The binder covered a mixed surface on a Tyr recombinase domain-containing protein from Weeksellaceae: a helical face with exposed nonpolar side chains and histidines, bordered by loops and a short stretch of strand rich in lysine and arginine. All structures and binding effects described here were computed, not measured, and may be mistaken.

Target sequence: MFKDAIREEIISLNTYPFASVRIKKAKSTRLFLNKEQIEQLKNHKSSFGQTDTYFRDMFIFSCYAGGLRFSDVVTLQWKNYDENEQRIRLNIRKTKRSHQFKVGQSALEILNKYKKETSEPDDFIFPIISEANFFEQSNEYQLKVIGSKNVLCGQKLRRMGKELEFPFSLSFHLSRHTFATQALANGMRIEYVSKLLDHSDIGTTQIYAKIVNEELDKAVEQFIE

Starting binder, a 63-residue minibinder: NEALEKLKEAKEALVIAHMAVLYIIAKHPVSMKTQRYLYDADKNLDDATDDVDNAIRDVKERM

Here is the predicted structure of the unmutated complex.
């Protein structure tokens, strides 16, 4: 893994005449959402149907909850959320791996917005999938339903990004990209970001030495808003 | 099993490459055009890592 030692050494050498120019270039537009863009998305007042609001909230949730992919967010159930520990536990659909992590404050606020007194453990957190007995259906059926919702989500997100005049197209994968790049930009260690993206079990190299949940949870608290 | 060992090596290389791409975008000043290439690389590396991970599971289940 790369370290920023060379960059820090270059910056500390105040004799380099173009250091300020390089800092100025680092302020260029980035292809991930910043705080201002996330707030614009939260406060966007276009003529939304209720489903549009759900897709927006799912996108923001993913930005602060491990960068979960659309397929995992749309099928997330209340039993996957441990309210006492503020932790998500799930099996990732694409890889079948067990994954768990503490959620950021913004994701917690969304969970509190969606939790109702009538919510049951098997209910979907985000009410997008209405098909009866979804998990009892064939894998082919489940993939077809998720795919259909994903196409619709992409259409709504792209429209929202255009209305907000973002300099990039808004798609659900951008939530996962934003999660990882914001965490790295804020100074979270590469190893922790990789673990939160579910890159675990990569041959147990010294780079990914065992990370205890407590250290990972503290990193989420420190670097994930 | 040689197949399993090579798949694990492939996954490790893909993860290292994926994190390097994300780190460049997060820490270094690159043009929006370059960022779009790296965003596409992020998506492709993410997918490839998952595909290799699934191949690893399939090989393990057949052992």
């Amino acid at each position: 893994m790369f370290k920023d030692a060379i960059r820090e050494e270059i910056i500390s050498l105040n004799t380099y005449p173009f250091a300020s120019v390089r800092i100025k270039k680092a302020k260029s537009t980035r292809l991930f959402l910043n705080k201002e863009q996330i707030e614009q998305l939260k406060n966007h007042k276009s003529s939304f149907g209720q489903t549009d609001t759900y897709f927006r909230d799912m996108f923001i949730f993913s930005c602060y909850a491990g960068g979960l992919r659309f397929s995992d967010v749309v099928t997330l159930q209340w039993k996957n959320y441990d309210e006492n520990e503020q932790r998500i536990r799930l099996n990732i659909r694409k890889t079948k791996r067990s994954h768990q992590f503490k959620v950021g404050q913004s994701a917690l606020e969304i969970l509190n917005k969606y939790k109702k007194e009538t919510s049951e453990p098997d209910d979907f957190i985000f009410p997008i999938i209405s098909e009866a007995n979804f998990f009892e259906q064939s894998n082919e059926y489940q993939l077809k339903v998720i795919g259909s919702k994903n196409v619709l989500c992409g259409q709504k997100l792209r429209r929202m990004g255009k209305e907000l005049e973002f300099p990039f197209s808004l798609s659900f994968h951008l939530s996962r990209h934003t999660f990882a790049t914001q965490a790295l930009a804020n100074g979270m260690r590469i190893e922790y970001v990789s673990k939160l993206l579910d890159h675990s079990d990569i041959g147990t190299t010294q780079i990914y030495a065992k990370i205890v949940n407590e250290e990972l949870d503290k990193a989420v608290e420190q670097f994930i808003e | 099993n040689e197949a399993l060992e090579k798949l694990k090596e492939a996954k490790e290389a893909l993860v290292i490459a994926h994190m390097a791409v994300l780190y460049i975008i997060a820490k270094h000043p690159v043009s929006m055009k370059t960022q779009r290439y790296l965003y596409d690389a992020d998506k492709n590396l993410d997918d490839a890592t998952d595909d290799v991970d699934n191949a690893i599971r399939d090989v393990k289940e057949r052992m």

The binder laid two helices across this surface. Helix 1 met the target's nonpolar face and its His199 loop, while helix 2 ran from target Leu31, past His173 and His177, to the basic residues around Lys94. Each round changed the baseline, the best design so far, and was compared with it.

Round 1 tried p.Val15Asn + p.Tyr39Asp + p.Asp46Glu. In helix 1, Val15 had rested against target His199 and Tyr208. In helix 2, Tyr39 had lain among target Leu31, His173, Leu174 and His177 and hydrogen-bonded to Ser171, while Asp46 formed salt bridges with Arg69 and Arg176. The predicted verdict was a loss. The binder shifted, leaving Asn15 and Asp39 only grazing the target, although Glu46 kept the salt bridges and added hydrogen bonds to target His173 and His199. Those additions apparently could not make up for replacing two packing side chains with small polar ones.

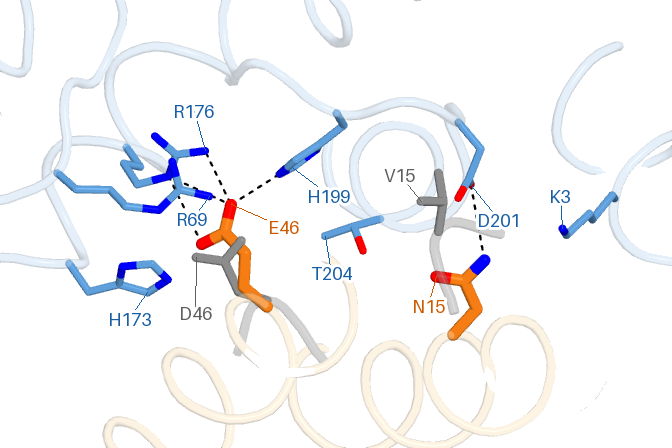
The p.Asp46Glu and p.Val15Asn changes near target Arg69, His173, Arg176 and His199, with old side chains gray, new ones orange and target residues blue. Throughout, dashed lines are the polar contacts of just the one model drawn; only those that persist from model to model count as bonds in the text.

Round 2 made the single change p.Met19Glu in helix 1, where the methionine had nestled against target Ile190, Val193 and Ser194. Set against the baseline, the variant's predicted binding was far inferior. The binder took a different pose, with Glu19 against target Ile207. Burying a carboxylate in a largely nonpolar patch costs it its water without supplying a countercharge, which probably made the original placement unfavorable.

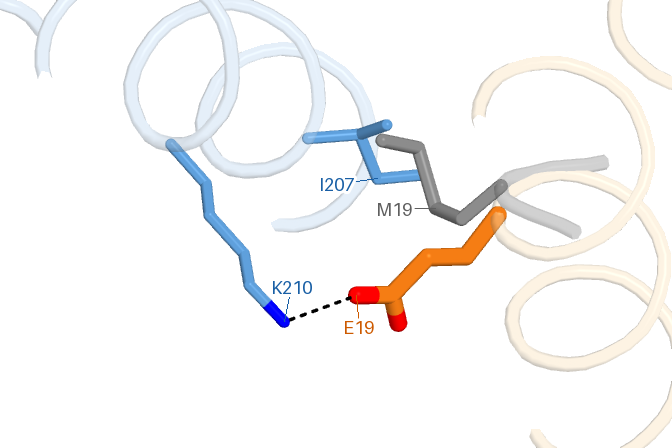
The p.Met19Glu change near target Ile207 and Lys210, with the old binder superposed on the new pose.

Round 3 combined p.Arg36Lys + p.Tyr39Met + p.Asp42Lys, all in helix 2. Arg36 had only brushed target Leu31 and Pro167, Tyr39 occupied its pocket beside Leu31 and Leu174, and Asp42 hydrogen-bonded to target His173 and His177. The variant was classed as strongly affinity-lowering in the prediction. It could not be placed reliably, so its contacts were unknown. Plausibly, methionine could not replace the tyrosine's ring and hydroxyl, and lysine could not accept hydrogen bonds as aspartate had.

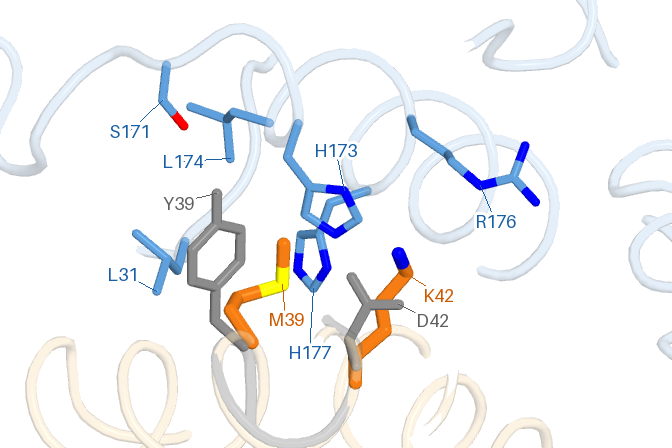
The p.Tyr39Met and p.Asp42Lys changes near target Leu31, Ser171, His173 and His177, with the variant superposed on the earlier pose.

Round 4 tried p.Met19Arg + p.Met32Asp + p.Lys43Glu. Met19 had covered the target's Ile190 patch; in helix 2, Met32 had leaned on target Thr29 and Leu31, and Lys43 on His173. In the model, this looked like a far worse binder than the baseline. The pose changed: Glu43 still met target His173, but Arg19 merely skimmed Ile207, and Asp32 Lys162. Charging both methionine positions likely removed nonpolar anchors from both helices.

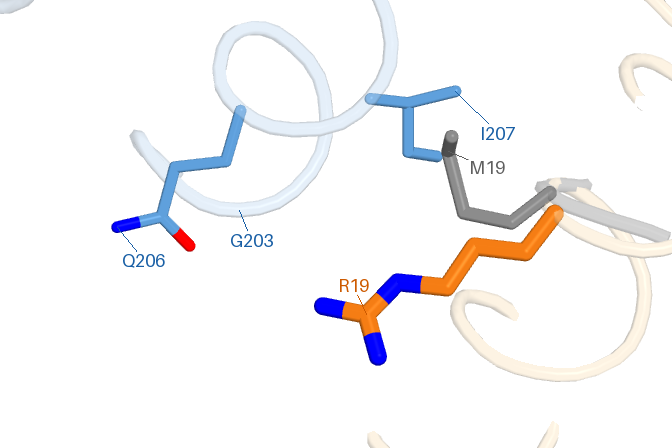
The p.Met19Arg change near target Gly203, Gln206 and Ile207, with the old binder superposed on the new pose.

Round 5 made p.Ile25Val alone, late in helix 1. Ile25 had fitted against target Phe32, His177 and Thr181, with a backbone hydrogen bond to Arg30. The change seemed to leave predicted affinity higher. Val25 kept the same packing partners without that backbone bond, and binder Tyr39 gained a hydrogen bond to the backbone of target Leu174. Valine is also branched and nonpolar but one carbon smaller, which may have let the neighboring helix settle more comfortably. This variant became the baseline.

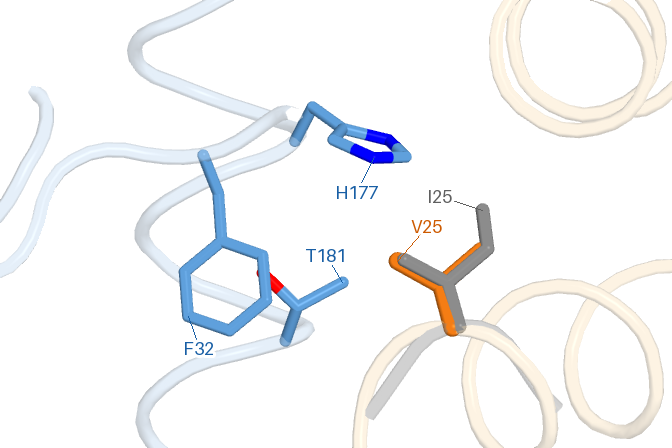
The p.Ile25Val change beside target Phe32, His177 and Thr181.

Round 6 brought p.Ile16Leu + p.Met19Leu + p.Arg57Phe. Ile16, in helix 1, had lightly touched target Ile207, and Met19 sat on its usual patch. Arg57, late in helix 2, had hydrogen-bonded to the backbone of target Thr95 and lain along Lys96. The variant gave a predicted affinity loss. Leu16 remained marginal, Leu19 kept target Ile190 and Ser194 but traded Val193 for His199, and Phe57 had no lasting partner. Either the altered fit at 19 or the missing hydrogen-bond donor at 57 could have been responsible.

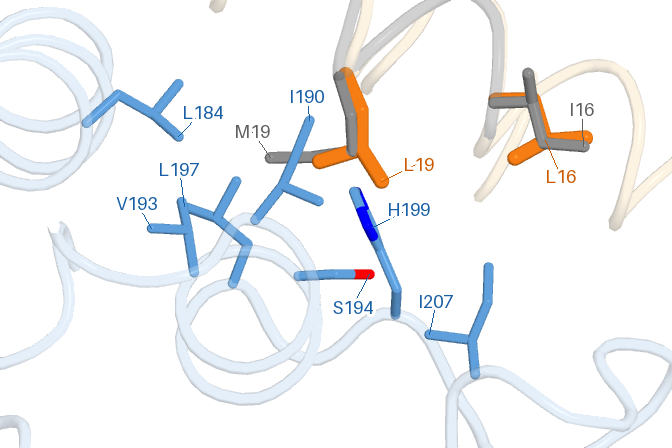
The p.Met19Leu and p.Ile16Leu changes near target Ile190, Val193, Ser194, His199 and Ile207.

Round 7 tried p.Val30Leu + p.Met32Lys + p.Tyr39His. Val30, in the binder's connecting loop, had made no persistent contact. Met32 had rested on target Thr29 and Leu31, and Tyr39 now hydrogen-bonded to both Ser171 and the Leu174 backbone. The computed verdict was a large loss. Leu30 just reached target Ser28 and Lys32 kept the methionine's partners. His39, however, retained only packing against target Leu174 and His177, and binder Asp42 lost its bond to His173. The shorter ring was the likeliest cause, apparently unable to span the pocket.

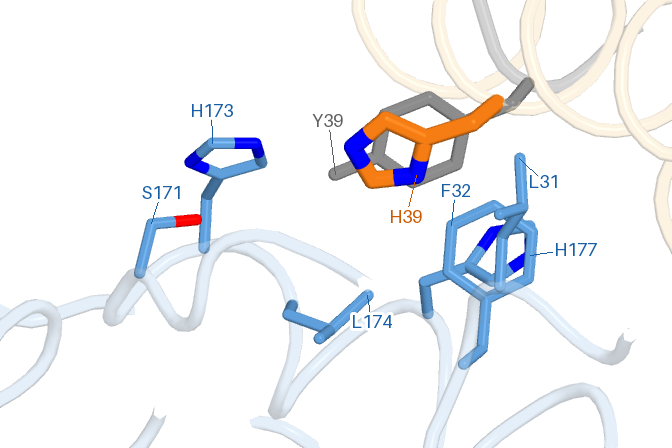
The p.Tyr39His change among target Leu31, Ser171, His173, Leu174 and His177.

Round 8 combined p.Glu12Phe + p.Val25Glu + p.Asp53His. In this baseline, Glu12 of helix 1 had lain against target Ile207, and Val25 against Phe32, His177 and Thr181. Asp53 of helix 2 had formed a salt bridge with target Arg97 while sitting near the like-charged Asp201. Compared with the baseline, modelled binding was inferior. Phe12 found no stable contact, and His53 lay against target Thr95 and Arg97 without the salt bridge. Glu25 made a backbone bond to target Arg30 but lost Phe32, suggesting that a charge suited this snug site poorly.

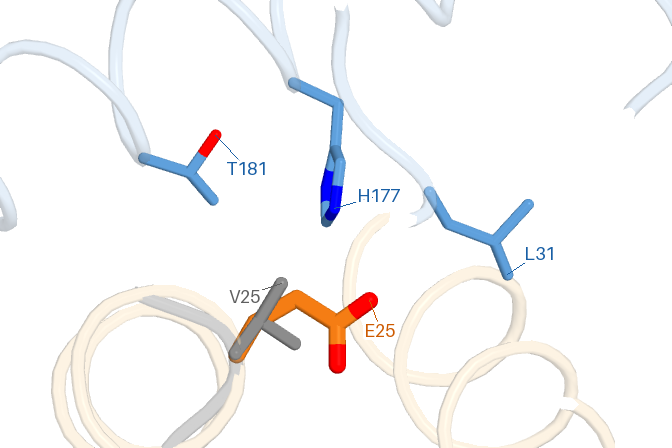
The p.Val25Glu change near target Leu31, His177 and Thr181, with the old binder superposed on the new pose.

Round 9 tried p.Lys8Tyr + p.Glu12Arg + p.His28Tyr. Neither Lys8, early in helix 1, nor His28, in the loop, had engaged the target consistently, while Glu12 had touched Ile207. The variant was predicted to be affinity-enhancing. Tyr8 settled against target Gly203, Arg12 kept Ile207, and Tyr28 made a backbone hydrogen bond to Arg30. Binder Lys11 gained a bond to the target's Ser200 backbone and Met19 reached His199, although Asp53 lost its salt bridge. New contacts toward both ends of helix 1 probably helped, but no single change could be credited. All three were carried forward.

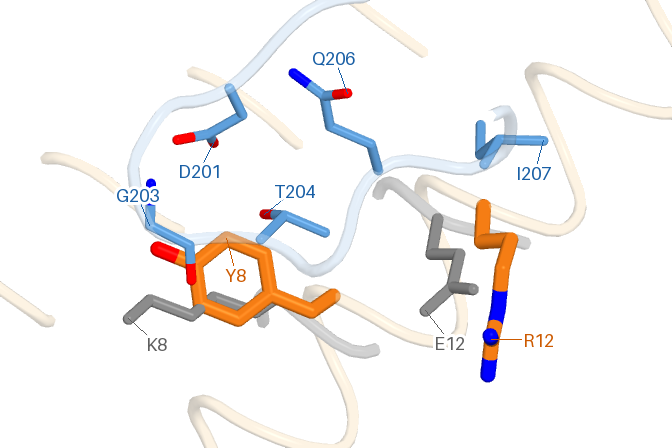
The p.Glu12Arg and p.Lys8Tyr changes near target Asp201, Gly203 and Ile207.

Round 10 made p.Arg12Lys + p.Ala26Tyr + p.Tyr39Trp. Arg12 had met target Ile207; Ala26, at the end of helix 1, had tucked against Thr181, Leu184 and Ala185; and Tyr39 still filled its pocket. The variant looked, by prediction, like a much worse binder than the baseline. Lys12 kept its partner, but Tyr26 lost target Thr181, and Trp39 held only Leu174 and His177, without hydrogen bonds. Binder Val25 also left Thr181, and Lys27 and Tyr28 lost their bonds to the target. The larger rings probably pried this closely fitted region apart.

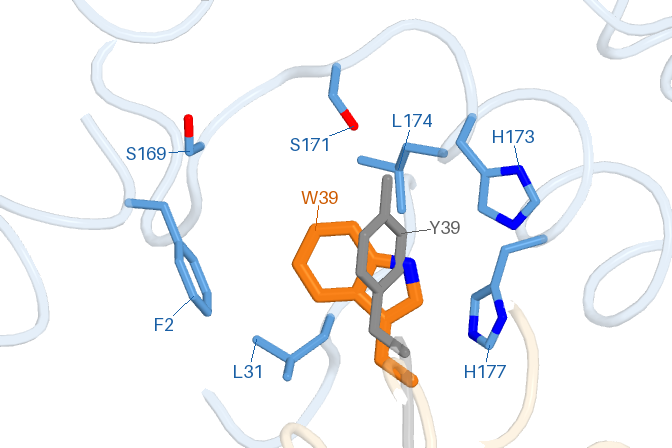
The p.Tyr39Trp change among target Leu31, Ser171, His173, Leu174 and His177.

Round 11 paired p.Arg12Leu + p.Tyr28Pro. Arg12 had rested on target Ile207, and Tyr28 had bonded through its backbone to Arg30. It seemed that the pair left expected affinity far lower. No dependable binding arrangement emerged. Proline lacks an amide hydrogen and restricts the backbone, so it may have distorted the loop between the helices, though the leucine's share was unknown.

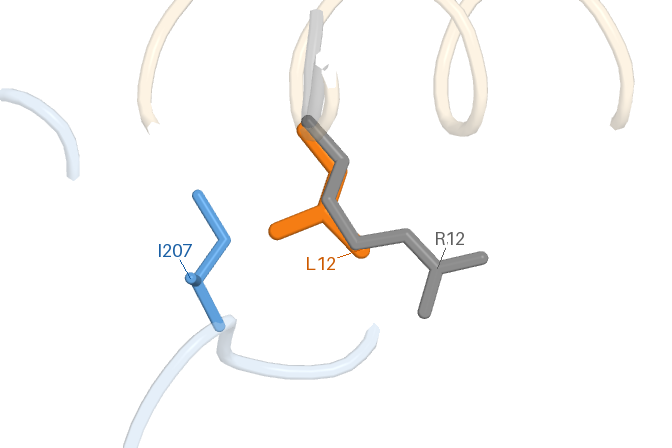
The p.Arg12Leu change near target Ile207, with the variant superposed on the earlier pose.

Round 12 tried p.Lys11Arg + p.His18Pro + p.Leu22Val, all in helix 1. Lys11 had bonded to the target's Ser200 backbone, close to the like-charged Arg97. His18 had both packed against and hydrogen-bonded to target His199, and Leu22 had covered Ala180. The result was a large predicted affinity loss. Again the binder's position was too uncertain to read contacts from. A mid-helix proline was the natural suspect, since it breaks helical hydrogen bonding and here also removed the partner of His199; the shorter valine may have added a gap.

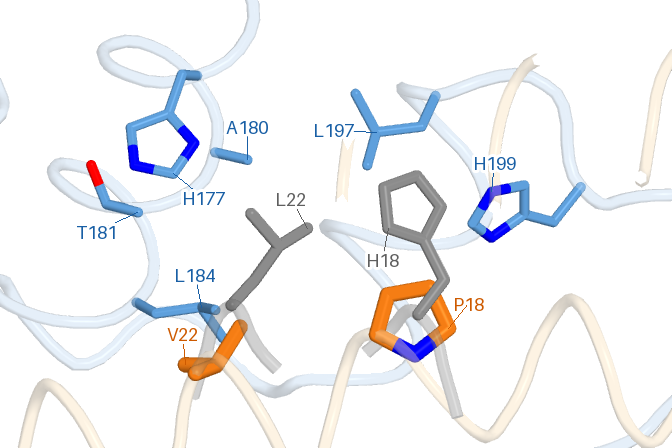
The p.Leu22Val and p.His18Pro changes near target Ala180, Thr181 and His199, with the variant superposed on the earlier pose.

Round 13 made p.Thr49Ile + p.Asp50Ala in helix 2. Thr49 had lacked a regular partner, whereas Asp50 had formed salt bridges with target Arg69 and Lys94 and lain against Lys94 and Thr95. The predicted verdict was a gain. Ile49 reached target His199, Ala50 stayed against Lys94, and binder Asp42 added packing against His173. Exposed salt bridges often contribute little once the cost of shedding water is paid, so nonpolar contact and alanine's preference for helices may have outweighed them. Both changes, never tested separately, entered the baseline.

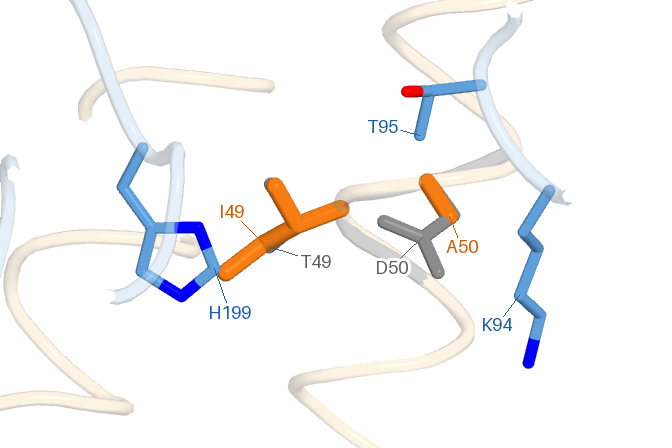
The p.Asp50Ala and p.Thr49Ile changes near target Lys94, Thr95 and His199, with the old binder superposed on the new pose.

Round 14 tried p.Arg57Lys alone. Arg57 had lain along target Lys96 and hydrogen-bonded to the backbones of Thr95 and Lys96. Set against the baseline, predicted binding was about the same. Lys57 kept the packing and the bond to Lys96, giving up that to Thr95. Either long hydrogen-bond donor apparently served at this edge, and the baseline kept arginine.

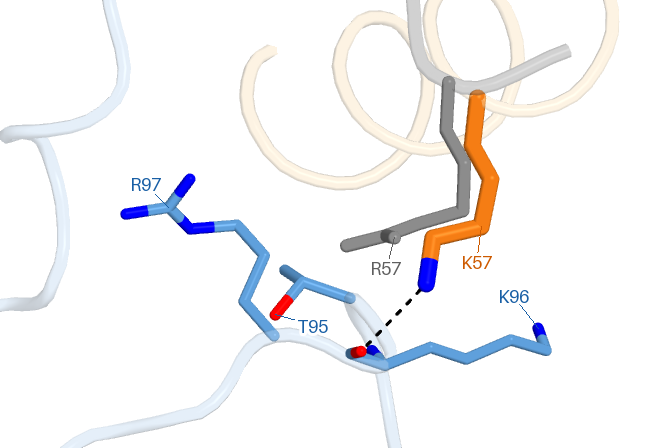
The p.Arg57Lys change beside target Thr95, Lys96 and Arg97.

Round 15 combined p.Met19Arg + p.Lys27Asn + p.Arg36Gly. Met19 had covered target Ile190, Val193 and Ser194, Lys27 at the end of helix 1 had bonded to the Leu184 backbone, and Arg36 now leaned on Leu31. The variant was predicted to be sharply affinity-lowering. In an altered pose, Arg19 hydrogen-bonded to target Gln206 and the Gly203 backbone and lay against Ile207. Asn27 only grazed target Arg30, and Gly36 made no sustained contact. As in rounds 2 and 4, a charge at 19 accompanied departure from the nonpolar patch, and the new bonds evidently did not compensate.

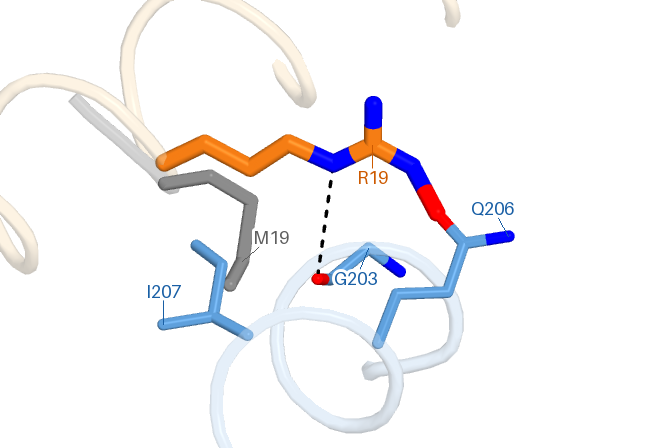
The p.Met19Arg change near target Gly203, Gln206 and Ile207, with the old binder superposed on the new pose.

The best design overall was the one from round 13, carrying p.Lys8Tyr + p.Glu12Arg + p.Ile25Val + p.His28Tyr + p.Thr49Ile + p.Asp50Ala. It was predicted to bind far better than the start, and its interface was modelled with confidence.

Final binder: NEALEKLYEAKRALVIAHMAVLYIVAKYPVSMKTQRYLYDADKNLDDAIADVDNAIRDVKERM

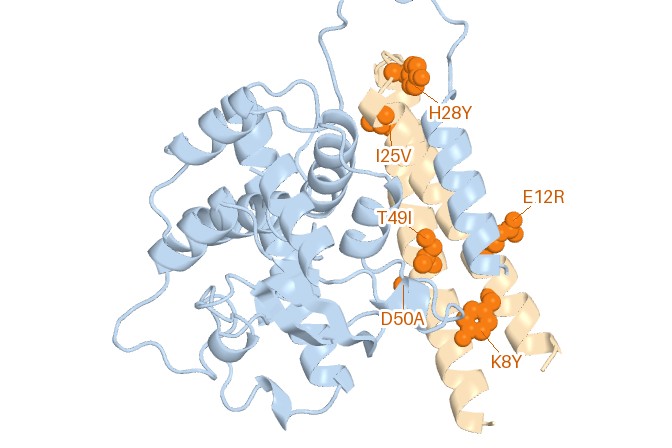
The whole final complex, with the target pale blue, the binder pale orange and side chains that differ from the start shown as orange spheres.

For this target, the predictions favored a closely fitted nonpolar face on helix 1: Met19 against target Ile190, Val193 and Ser194, Leu22 over Ala180, a compact Val25 against Phe32, His177 and Thr181, and a small Ala26 beside Leu184. On helix 2 they favored Tyr39, whose ring and hydroxyl suited the pocket between target Leu31, Ser171 and Leu174. Every variant replacing it fared worse, though each carried other changes. The best design also kept acidic Asp42 at target His173 and His177 and Asp46 at Arg69 and Arg176, and surrounded target His199 with Val15, His18 and Ile49.

The margins allowed more freedom. Tyrosines at binder positions 8 and 28 came with a predicted gain, position 50 did not need its acid when paired with Ile49, and position 57 accepted arginine or lysine. The predictions argued most clearly against a charge at 19 and, from combined changes only, against a charge at 25, bulk at 26, substitutes for Tyr39, reversing the charge at 42, and proline in helix 1 or the connecting loop.